A binder at this site has to suit two kinds of chemistry at once: a helical face carrying lysine and glutamate side chains, and a neighboring patch of methionine, phenylalanine, isoleucine and proline. Covering nonpolar surface is generally favorable, but covering a charge costs it some of its water. The target here was a bacterial EthD family reductase, and the binder was an antibody Fv.

Target sequence: MVRITVLYPAGEGKKFDHDYYVRKHMALVRQRLGKYGLVRTEVDKGVAGGAPGAPAPYVTAGHLYFNALADFQKGMGEHGKEIMADVPNYTNIQPQIQISEIIG

Starting Fv: VH: EVKLVESGGGLVQPGGSLSLSCAASGFRLTEFHMTWVRQPPGKALEWLALINAFLMGETTEYSASVKGRFTISRDNSQSILYLQMNALRAEDSATYYCTRDRPGQPYFAYWGQGTTLTVSS VL: DIQMTQSPASLSVSVGETVTITCRATKNDTKFLAWYQQKQGRSPQLLVYAGKRLEDGVPSRFSGSGSGTQFSLRINSLQSEDFGNYYCQHDDKNSSTFGGGTKLEIK

A model of the two together, with the target as the first chain:
Amino acid sequence: MVRITVLYPAGEGKKFDHDYYVRKHMALVRQRLGKYGLVRTEVDKGVAGGAPGAPAPYVTAGHLYFNALADFQKGMGEHGKEIMADVPNYTNIQPQIQISEIIG
Amino acid sequence: EVKLVESGGGLVQPGGSLSLSCAASGFRLTEFHMTWVRQPPGKALEWLALINAFLMGETTEYSASVKGRFTISRDNSQSILYLQMNALRAEDSATYYCTRDRPGQPYFAYWGQGTTLTVSS
Amino acid sequence: DIQMTQSPASLSVSVGETVTITCRATKNDTKFLAWYQQKQGRSPQLLVYAGKRLEDGVPSRFSGSGSGTQFSLRINSLQSEDFGNYYCQHDDKNSSTFGGGTKLEIK
Repeated sequence: MVRITVLYPAGEGKKFDHDYYVRKHMALVRQRLGKYGLVRTEVDKGVAGGAPGAPAPYVTAGHLYFNALADFQKGMGEHGKEIMADVPNYTNIQPQIQISEIIG
Repeated sequence: EVKLVESGGGLVQPGGSLSLSCAASGFRLTEFHMTWVRQPPGKALEWLALINAFLMGETTEYSASVKGRFTISRDNSQSILYLQMNALRAEDSATYYCTRDRPGQPYFAYWGQGTTLTVSS
Repeated sequence: DIQMTQSPASLSVSVGETVTITCRATKNDTKFLAWYQQKQGRSPQLLVYAGKRLEDGVPSRFSGSGSGTQFSLRINSLQSEDFGNYYCQHDDKNSSTFGGGTKLEIK
């Protein structure tokens, strides 16, 4: 099982619409990618950093769980243009993407 | 800084072949959709070919005007995008641009300066 | 394939005027729409993406709008550096299509 984590870094002038992301964008992701082995989705809202009083380094993280990376790639090959074209509707942040194998 | 530099254009006879290159710097080539677009002298832009990002499965798409004759590919270790062009025709004469998308989105945010192909006998 | 009609084919206008360039597509989804500027002898540059969003560094005198099968680029208070060619673009699942272009000349 793999996890695709989409991180949205905090920063000056950066905007993020959490309601749209949760209610619209992630619904689109589940609707388009659900038949390609998508196991579940999670969305994190940044609260704080790891030190006392530290701000969250990321305003949002989205997580997509797939049985295999190839399943995600196949779904994104078919629907990725539509999914990524929705990004400007909720943020001006350039996301960072990490693919992780779940080992614990 | 994102930079794209096309090369390999020139004069070719009808029926000939030519390979264009696009040297990319300032980003990892596999992370983005990469596209070739051409422009005949004095005419509109024409989309030609796409290779999608690693996360999108690295598949390719072609316009009907070039499908079967042109092949898009990339060498990630050298950071070079290619367009192999076969069975060239006079209507293929144009300036050829490589483009990089706006991160994962279907808009051509970065363009090279172009390289010119002339097909004539 | 998407059919794209861009109008006008050319405009001759004075600095300070407001201009509107229009594209009509046989199908239309604003999240796949973009506008490009190409100055003579130069490569195209992205101006507007997702129908109405300005690319970074584009002056606020440019704006995009549209719905249904029609979308427009508006340039308020035209400046001398704005002359050149303008292209609309609609992305599709398997391809992308550009409009025929509009040549904007300073009178």

All structures and binding outcomes here were predicted from modeled interfaces, and none was measured. Residues are numbered sequentially along each chain, not by an antibody scheme.

Step 1 combined light-chain D91->P and K93->Y, and predicted binding strength seemed far lower than for the starting design. Both original residues had formed salt bridges, D91 with target K81 and K93 with target E78. The variant could not be placed reliably. Losing the charge pairs or constraining CDR-L3 with proline may have contributed, and the start remained the working design.

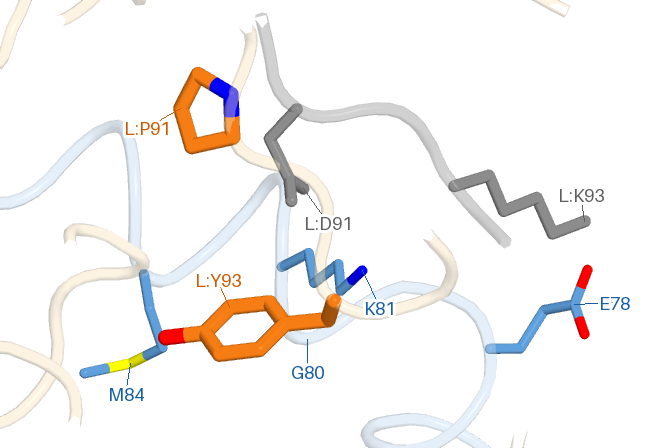
Light-chain D91->P and K93->Y overlaid on the earlier pose, with old side chains gray, new ones orange and target E78, G80, K81 and M84 blue. Throughout, dashed lines are the polar contacts of just the one model drawn; the description keeps to bonds found in a majority of the models.

Step 2 paired heavy-chain G104->L with light-chain D91->Y, and modeled target engagement improved. The CDR-H3 glycine had only grazed target M84, whereas leucine packed against it. The tyrosine gave up the salt bridge to target K81 but still lay against that lysine, which also gained packing from heavy-chain H33 and hydrogen bonds from heavy-chain N52 and light-chain N94. These gains apparently outweighed losing the light-chain D92 backbone bond to K81 and the light-chain K93 contacts with target E78. Both mutations entered the working design, with their separate contributions unknown.

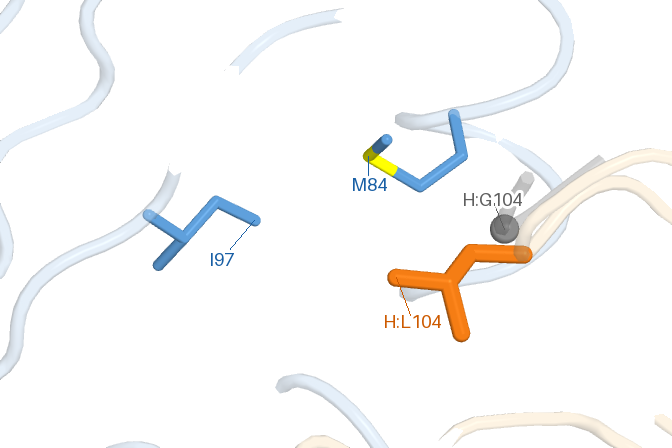
Heavy-chain G104->L beside target M84 and I97.

Step 3 tried heavy-chain L104->K with light-chain Y49->E, and the predicted grip was much looser. Leucine had covered target M84, and the framework tyrosine had rested on target P88. No dependable pose emerged, but both mutations put charge where nonpolar surfaces had met, a plausible penalty. Neither was kept.

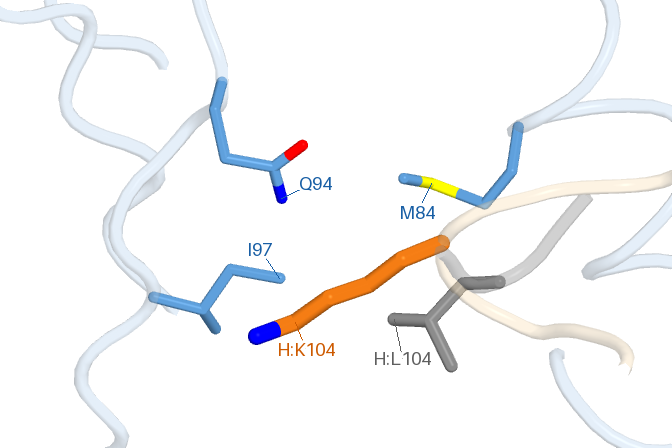
Heavy-chain L104->K overlaid on the earlier pose near target M84, Q94 and I97.

In step 4, heavy-chain L104->V with light-chain R53->W gave computed binding far weaker than the working design's, and the pair was dropped. Valine still met target M84 and added P95. Tryptophan kept the hydrogen bond to the target P88 backbone, but exchanged arginine's P88 packing and N89 hydrogen bond for contact with target N92. Heavy-chain H33 and N52 also let go of target K81, so the cost may have been spread across the interface.

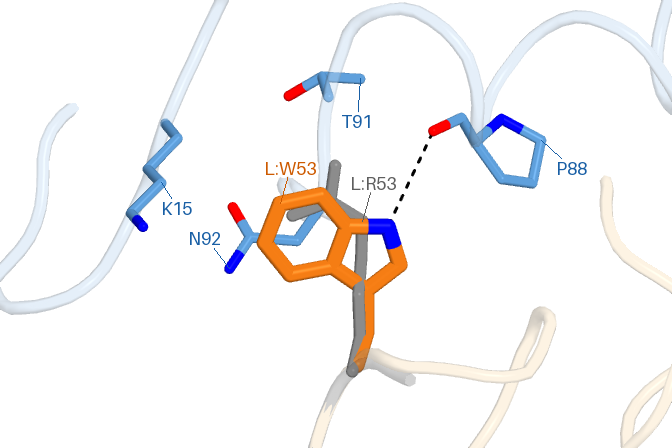
Light-chain R53->W near target K15, P88, T91 and N92, with the old binder overlaid on the new pose.

Step 5, heavy-chain Y107->F, left predicted engagement comparable. Tyrosine had only brushed target A85, and phenylalanine made no lasting contact, suggesting that the hydroxyl contributed little. The working design kept tyrosine.

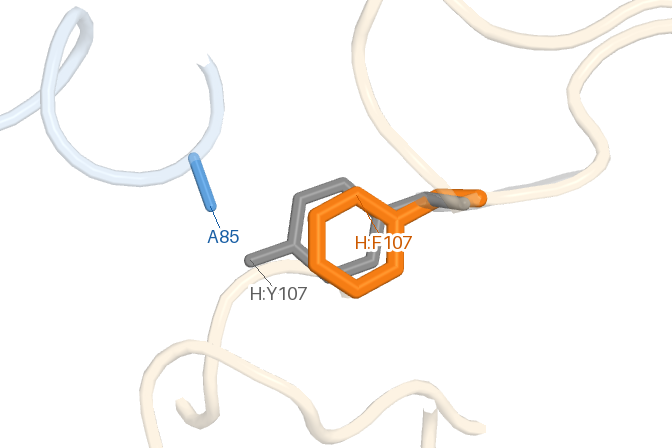
Heavy-chain Y107->F beside target A85.

Step 6 made heavy-chain N52->V and L55->I in CDR-H2, and the modeled grip became far looser. Valine could not replace asparagine's hydrogen bond to target K81. Leucine had lain across target F72, I97 and I99, while isoleucine, which branches closer to the backbone, reached only F72. Either loss could have mattered, and both mutations were discarded.

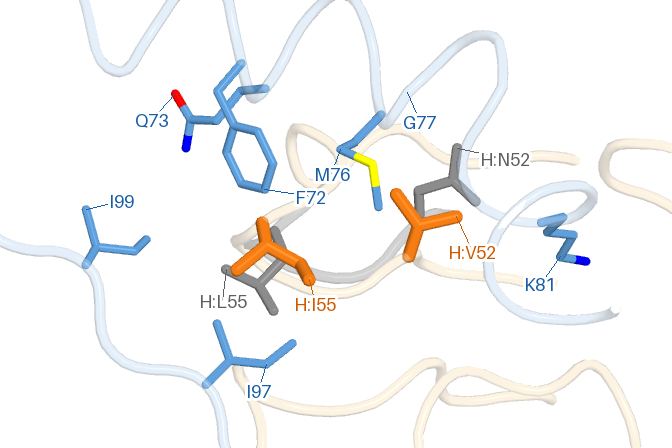
Heavy-chain N52->V and L55->I with target residues including F72, K81, I97 and I99.

Step 7 tested light-chain Y49->R alone, and predicted binding strength fell far below that of the working design. Tyrosine had packed against target P88, which arginine hardly reached. Aromatic faces pair well with proline rings, so this lost fit was the likely cause. A restored salt bridge from light-chain K93 to target E78 did not compensate, and tyrosine stayed.

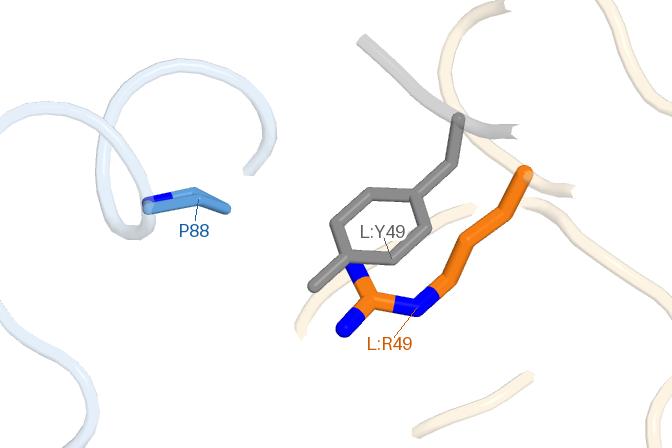
Light-chain Y49->R beside target P88.

Step 8 combined heavy-chain F54->L with light-chain Y49->R, and computed engagement was sharply reduced. F54 had made a backbone hydrogen bond to target Q73, which leucine merely skimmed. Arginine did pack against target P88 this time, but light-chain R53 lost its bond to target N89. Since Y49->R had already fared poorly alone, this rejected pair said little about the leucine.

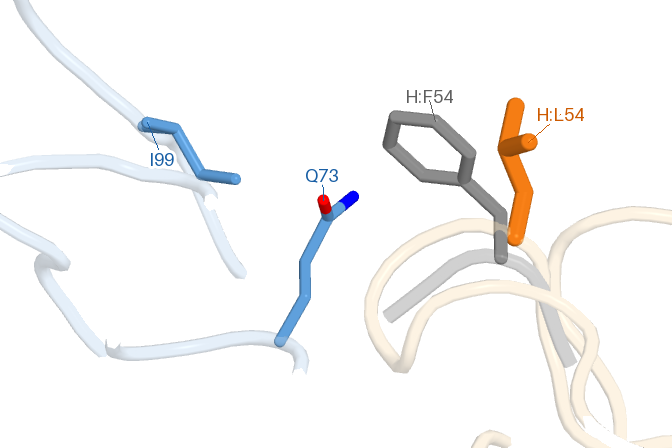
Heavy-chain F54->L near target Q73 and I99.

Step 9 introduced heavy-chain N52->D and L55->F, and the expected grip was looser than before. Aspartate turned the hydrogen bond with target K81 into a salt bridge, while phenylalanine kept target F72 and I97, added M76 and M84, and lost I99. Heavy-chain H33 and light-chain N94 both released K81. The new contacts looked attractive but perhaps disturbed a better arrangement, and the pair was not kept.

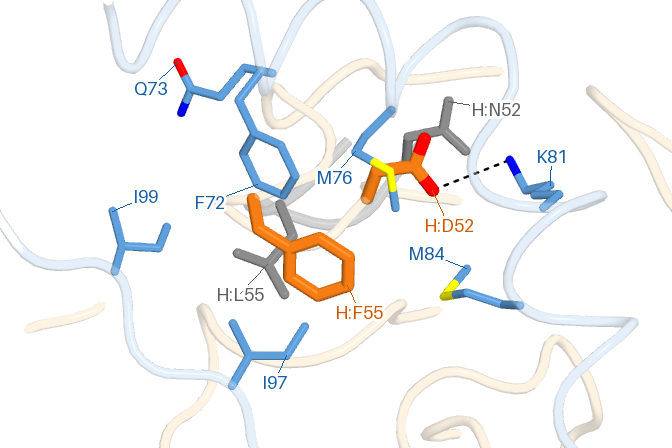
Heavy-chain N52->D and L55->F amid target F72, M76, K81, M84, I97 and I99.

In step 10, heavy-chain L104->I with light-chain R53->K lowered predicted binding strength. Isoleucine retained target M84 and added P95. Lysine preserved arginine's contacts with target P88 but not its hydrogen bond to N89, and target K81 lost its bonds to heavy-chain N52 and light-chain N94. Those polar losses may explain why such conservative mutations fell short. The working design was unchanged.

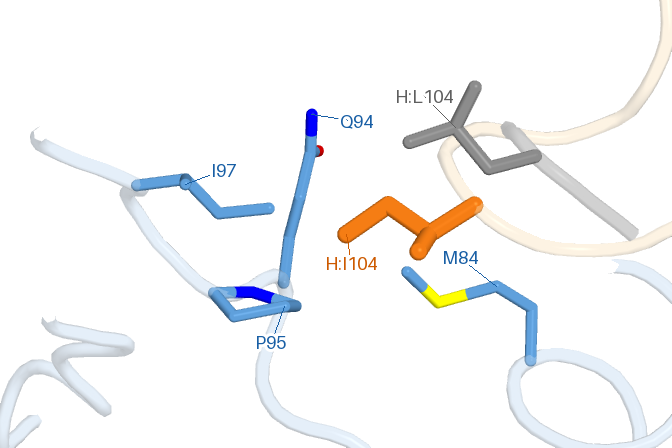
Heavy-chain L104->I near target M84, Q94, P95 and I97.

Step 11 was heavy-chain F54->D, and modeled engagement dropped greatly, so phenylalanine stayed. The variant had no trustworthy pose. Aspartate could in principle make the same backbone bond to target Q73, so that contact did not explain the result. The ring, which had touched target L69 in the starting model, may have occupied a spot poorly suited to charge.

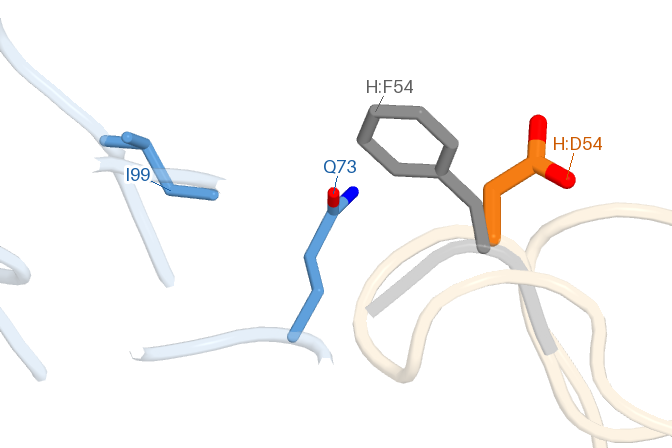
Heavy-chain F54->D near target Q73 and I99.

With step 12, heavy-chain P103->V, the predicted grip was no tighter or looser. Both small nonpolar residues packed against target Q94, suggesting that proline's rigid ring was not essential. The mutation was not carried forward.

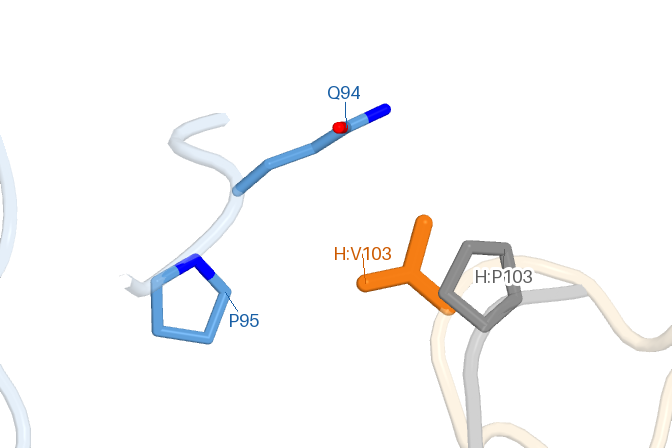
Heavy-chain P103->V beside target Q94 and P95.

Step 13 paired heavy-chain L104->W with light-chain K93->Q, and computed binding strength seemed level with the working design. Tryptophan extended the packing from target M84 to P95 and I97 and bonded to the P95 backbone. Glutamine replaced a disengaged lysine and hydrogen-bonded to the backbone of target G77, G80 and K81. Meanwhile, heavy-chain Q105 left M84 and light-chain N94 left K81. Those losses, or the cost of burying polar groups, may have offset the gains, and neither mutation was adopted.

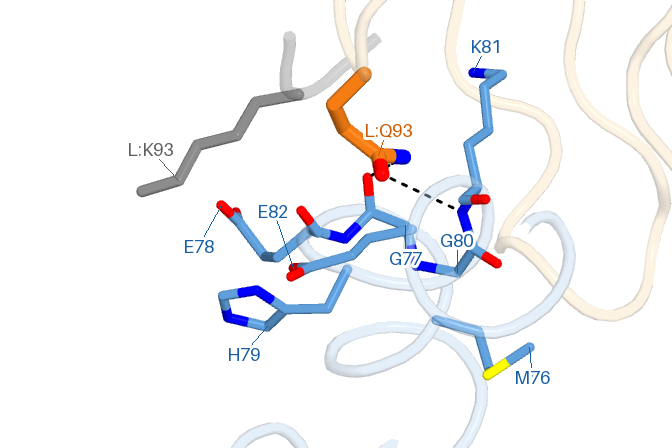
Light-chain K93->Q along target residues M76 through E82.

Step 14 combined heavy-chain G57->T and light-chain K31->H, and predicted engagement was much reduced. Glycine had scarcely touched target Q73, while lysine had formed a salt bridge with target E82. Mostly neutral histidine would replace that charge poorly, and threonine might strain the loop, but without a reliable pose these remained guesses. The pair was dropped.

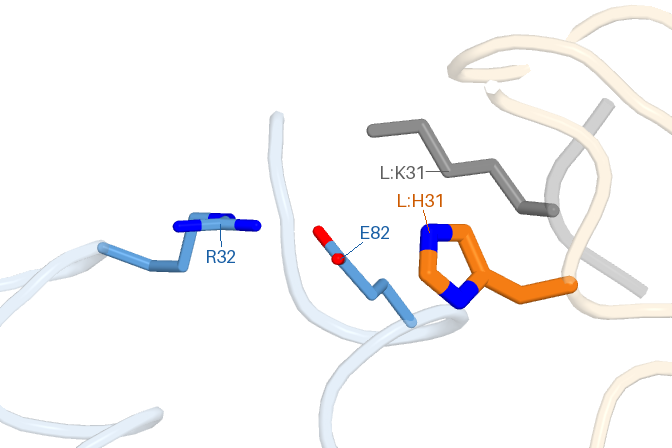
Light-chain K31->H overlaid on the earlier pose near target R32 and E82.

Step 15 made heavy-chain M56->F, and the modeled grip was tighter than before. Methionine had covered target M76 and G80, and phenylalanine kept both while adding G77 and K81. Glycines leave a helix's backbone exposed, which probably gave the flat ring a good surface to lie on. The gain belonged to this mutation alone, and it joined the working design.

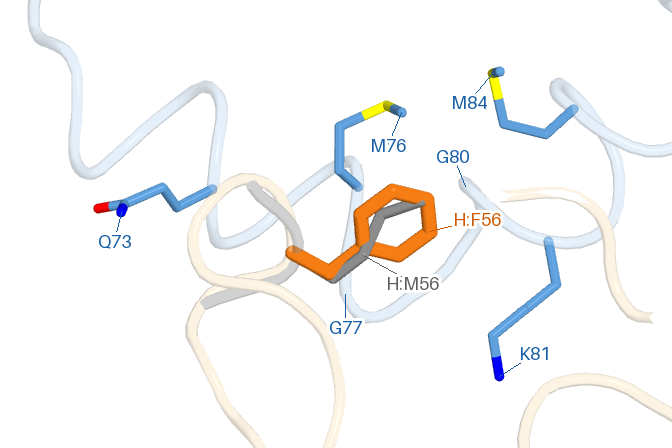
Heavy-chain M56->F with target residues including M76, G77, G80 and K81.

Step 16 brought heavy-chain P103->F and light-chain R53->Y, and predicted binding strength rose above that of the updated working design. Phenylalanine kept target Q94 and added P95. Tyrosine reproduced arginine's packing on target P88 and its hydrogen bonds to the P88 backbone and N89, so that role evidently needed no positive charge. Heavy-chain P106 also gained contact with target K81. Both mutations were kept, though neither could be credited individually.

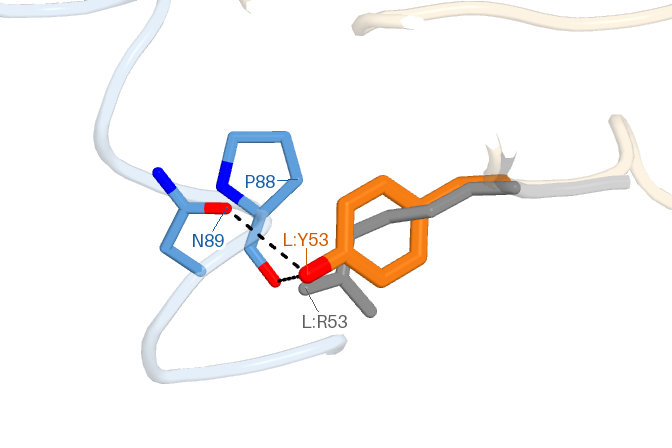
Light-chain R53->Y beside target P88 and N89.

Step 17 tried light-chain N94->S, and computed engagement was comparable. Asparagine had hydrogen-bonded to target K81 and the G77 backbone, whereas serine held no stable contact. The contacts did not explain why this cost so little. Asparagine was retained.

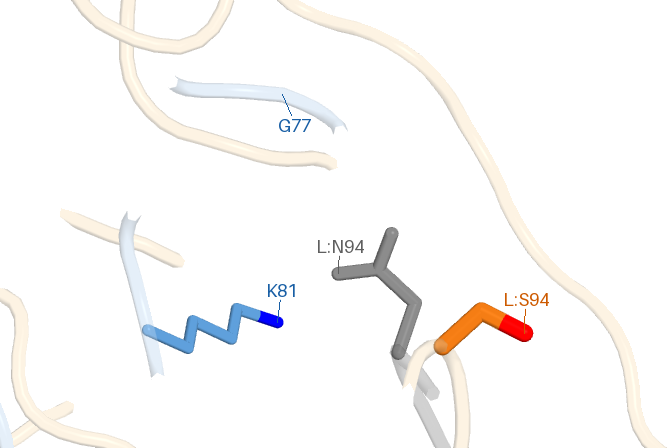
Light-chain N94->S near target G77 and K81.

The best design overall came from step 16 and carried heavy-chain M56->F, P103->F and G104->L with light-chain R53->Y and D91->Y. Its interface was modeled with confidence, and it was predicted to bind far better than the start.

Final Fv: VH: EVKLVESGGGLVQPGGSLSLSCAASGFRLTEFHMTWVRQPPGKALEWLALINAFLFGETTEYSASVKGRFTISRDNSQSILYLQMNALRAEDSATYYCTRDRFLQPYFAYWGQGTTLTVSS VL: DIQMTQSPASLSVSVGETVTITCRATKNDTKFLAWYQQKQGRSPQLLVYAGKYLEDGVPSRFSGSGSGTQFSLRINSLQSEDFGNYYCQHYDKNSSTFGGGTKLEIK

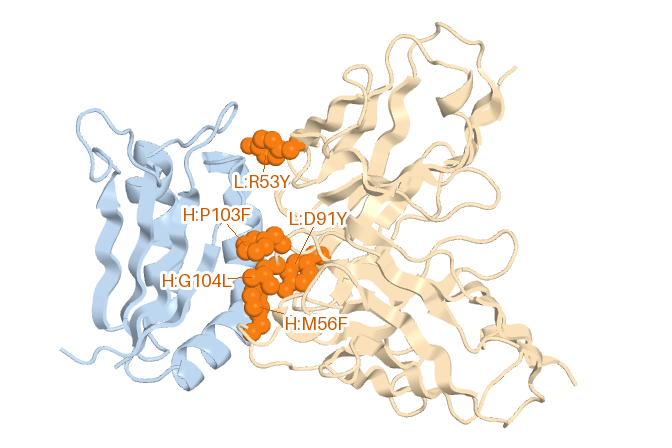
The whole final complex, with the target pale blue, the binder pale orange and side chains that differ from the start as orange spheres.

Taken together, the predictions favored well-fitted hydrophobic side chains on the target's nonpolar surface. On the heavy chain, that meant L55 across target F72, I97 and I99, F56 over the helix glycines, F103 against target Q94 and P95, L104 on target M84, and F54 near target L69 and Q73. Around target P88, they favored an aromatic ring at light-chain 49 and a residue at light-chain 53 that could both pack and hydrogen-bond to target N89.

The target's charges were best met in different ways. The favored design paired target E82 with light-chain K31, but surrounded target K81 with packing from light-chain Y91 and heavy-chain H33, F56 and P106, plus a neutral hydrogen bond from heavy-chain N52. Heavy-chain Y107 and light-chain N94 tolerated conservative replacements.

The predictions argued most clearly against arginine at light-chain 49 and aspartate at heavy-chain 54. Beta-branched residues at heavy-chain 52, 55 and 104, and lysine at 104, also fared poorly, although they were only tested in paired mutations. An extra salt bridge or a wider spread of contacts did not by itself mean stronger predicted binding.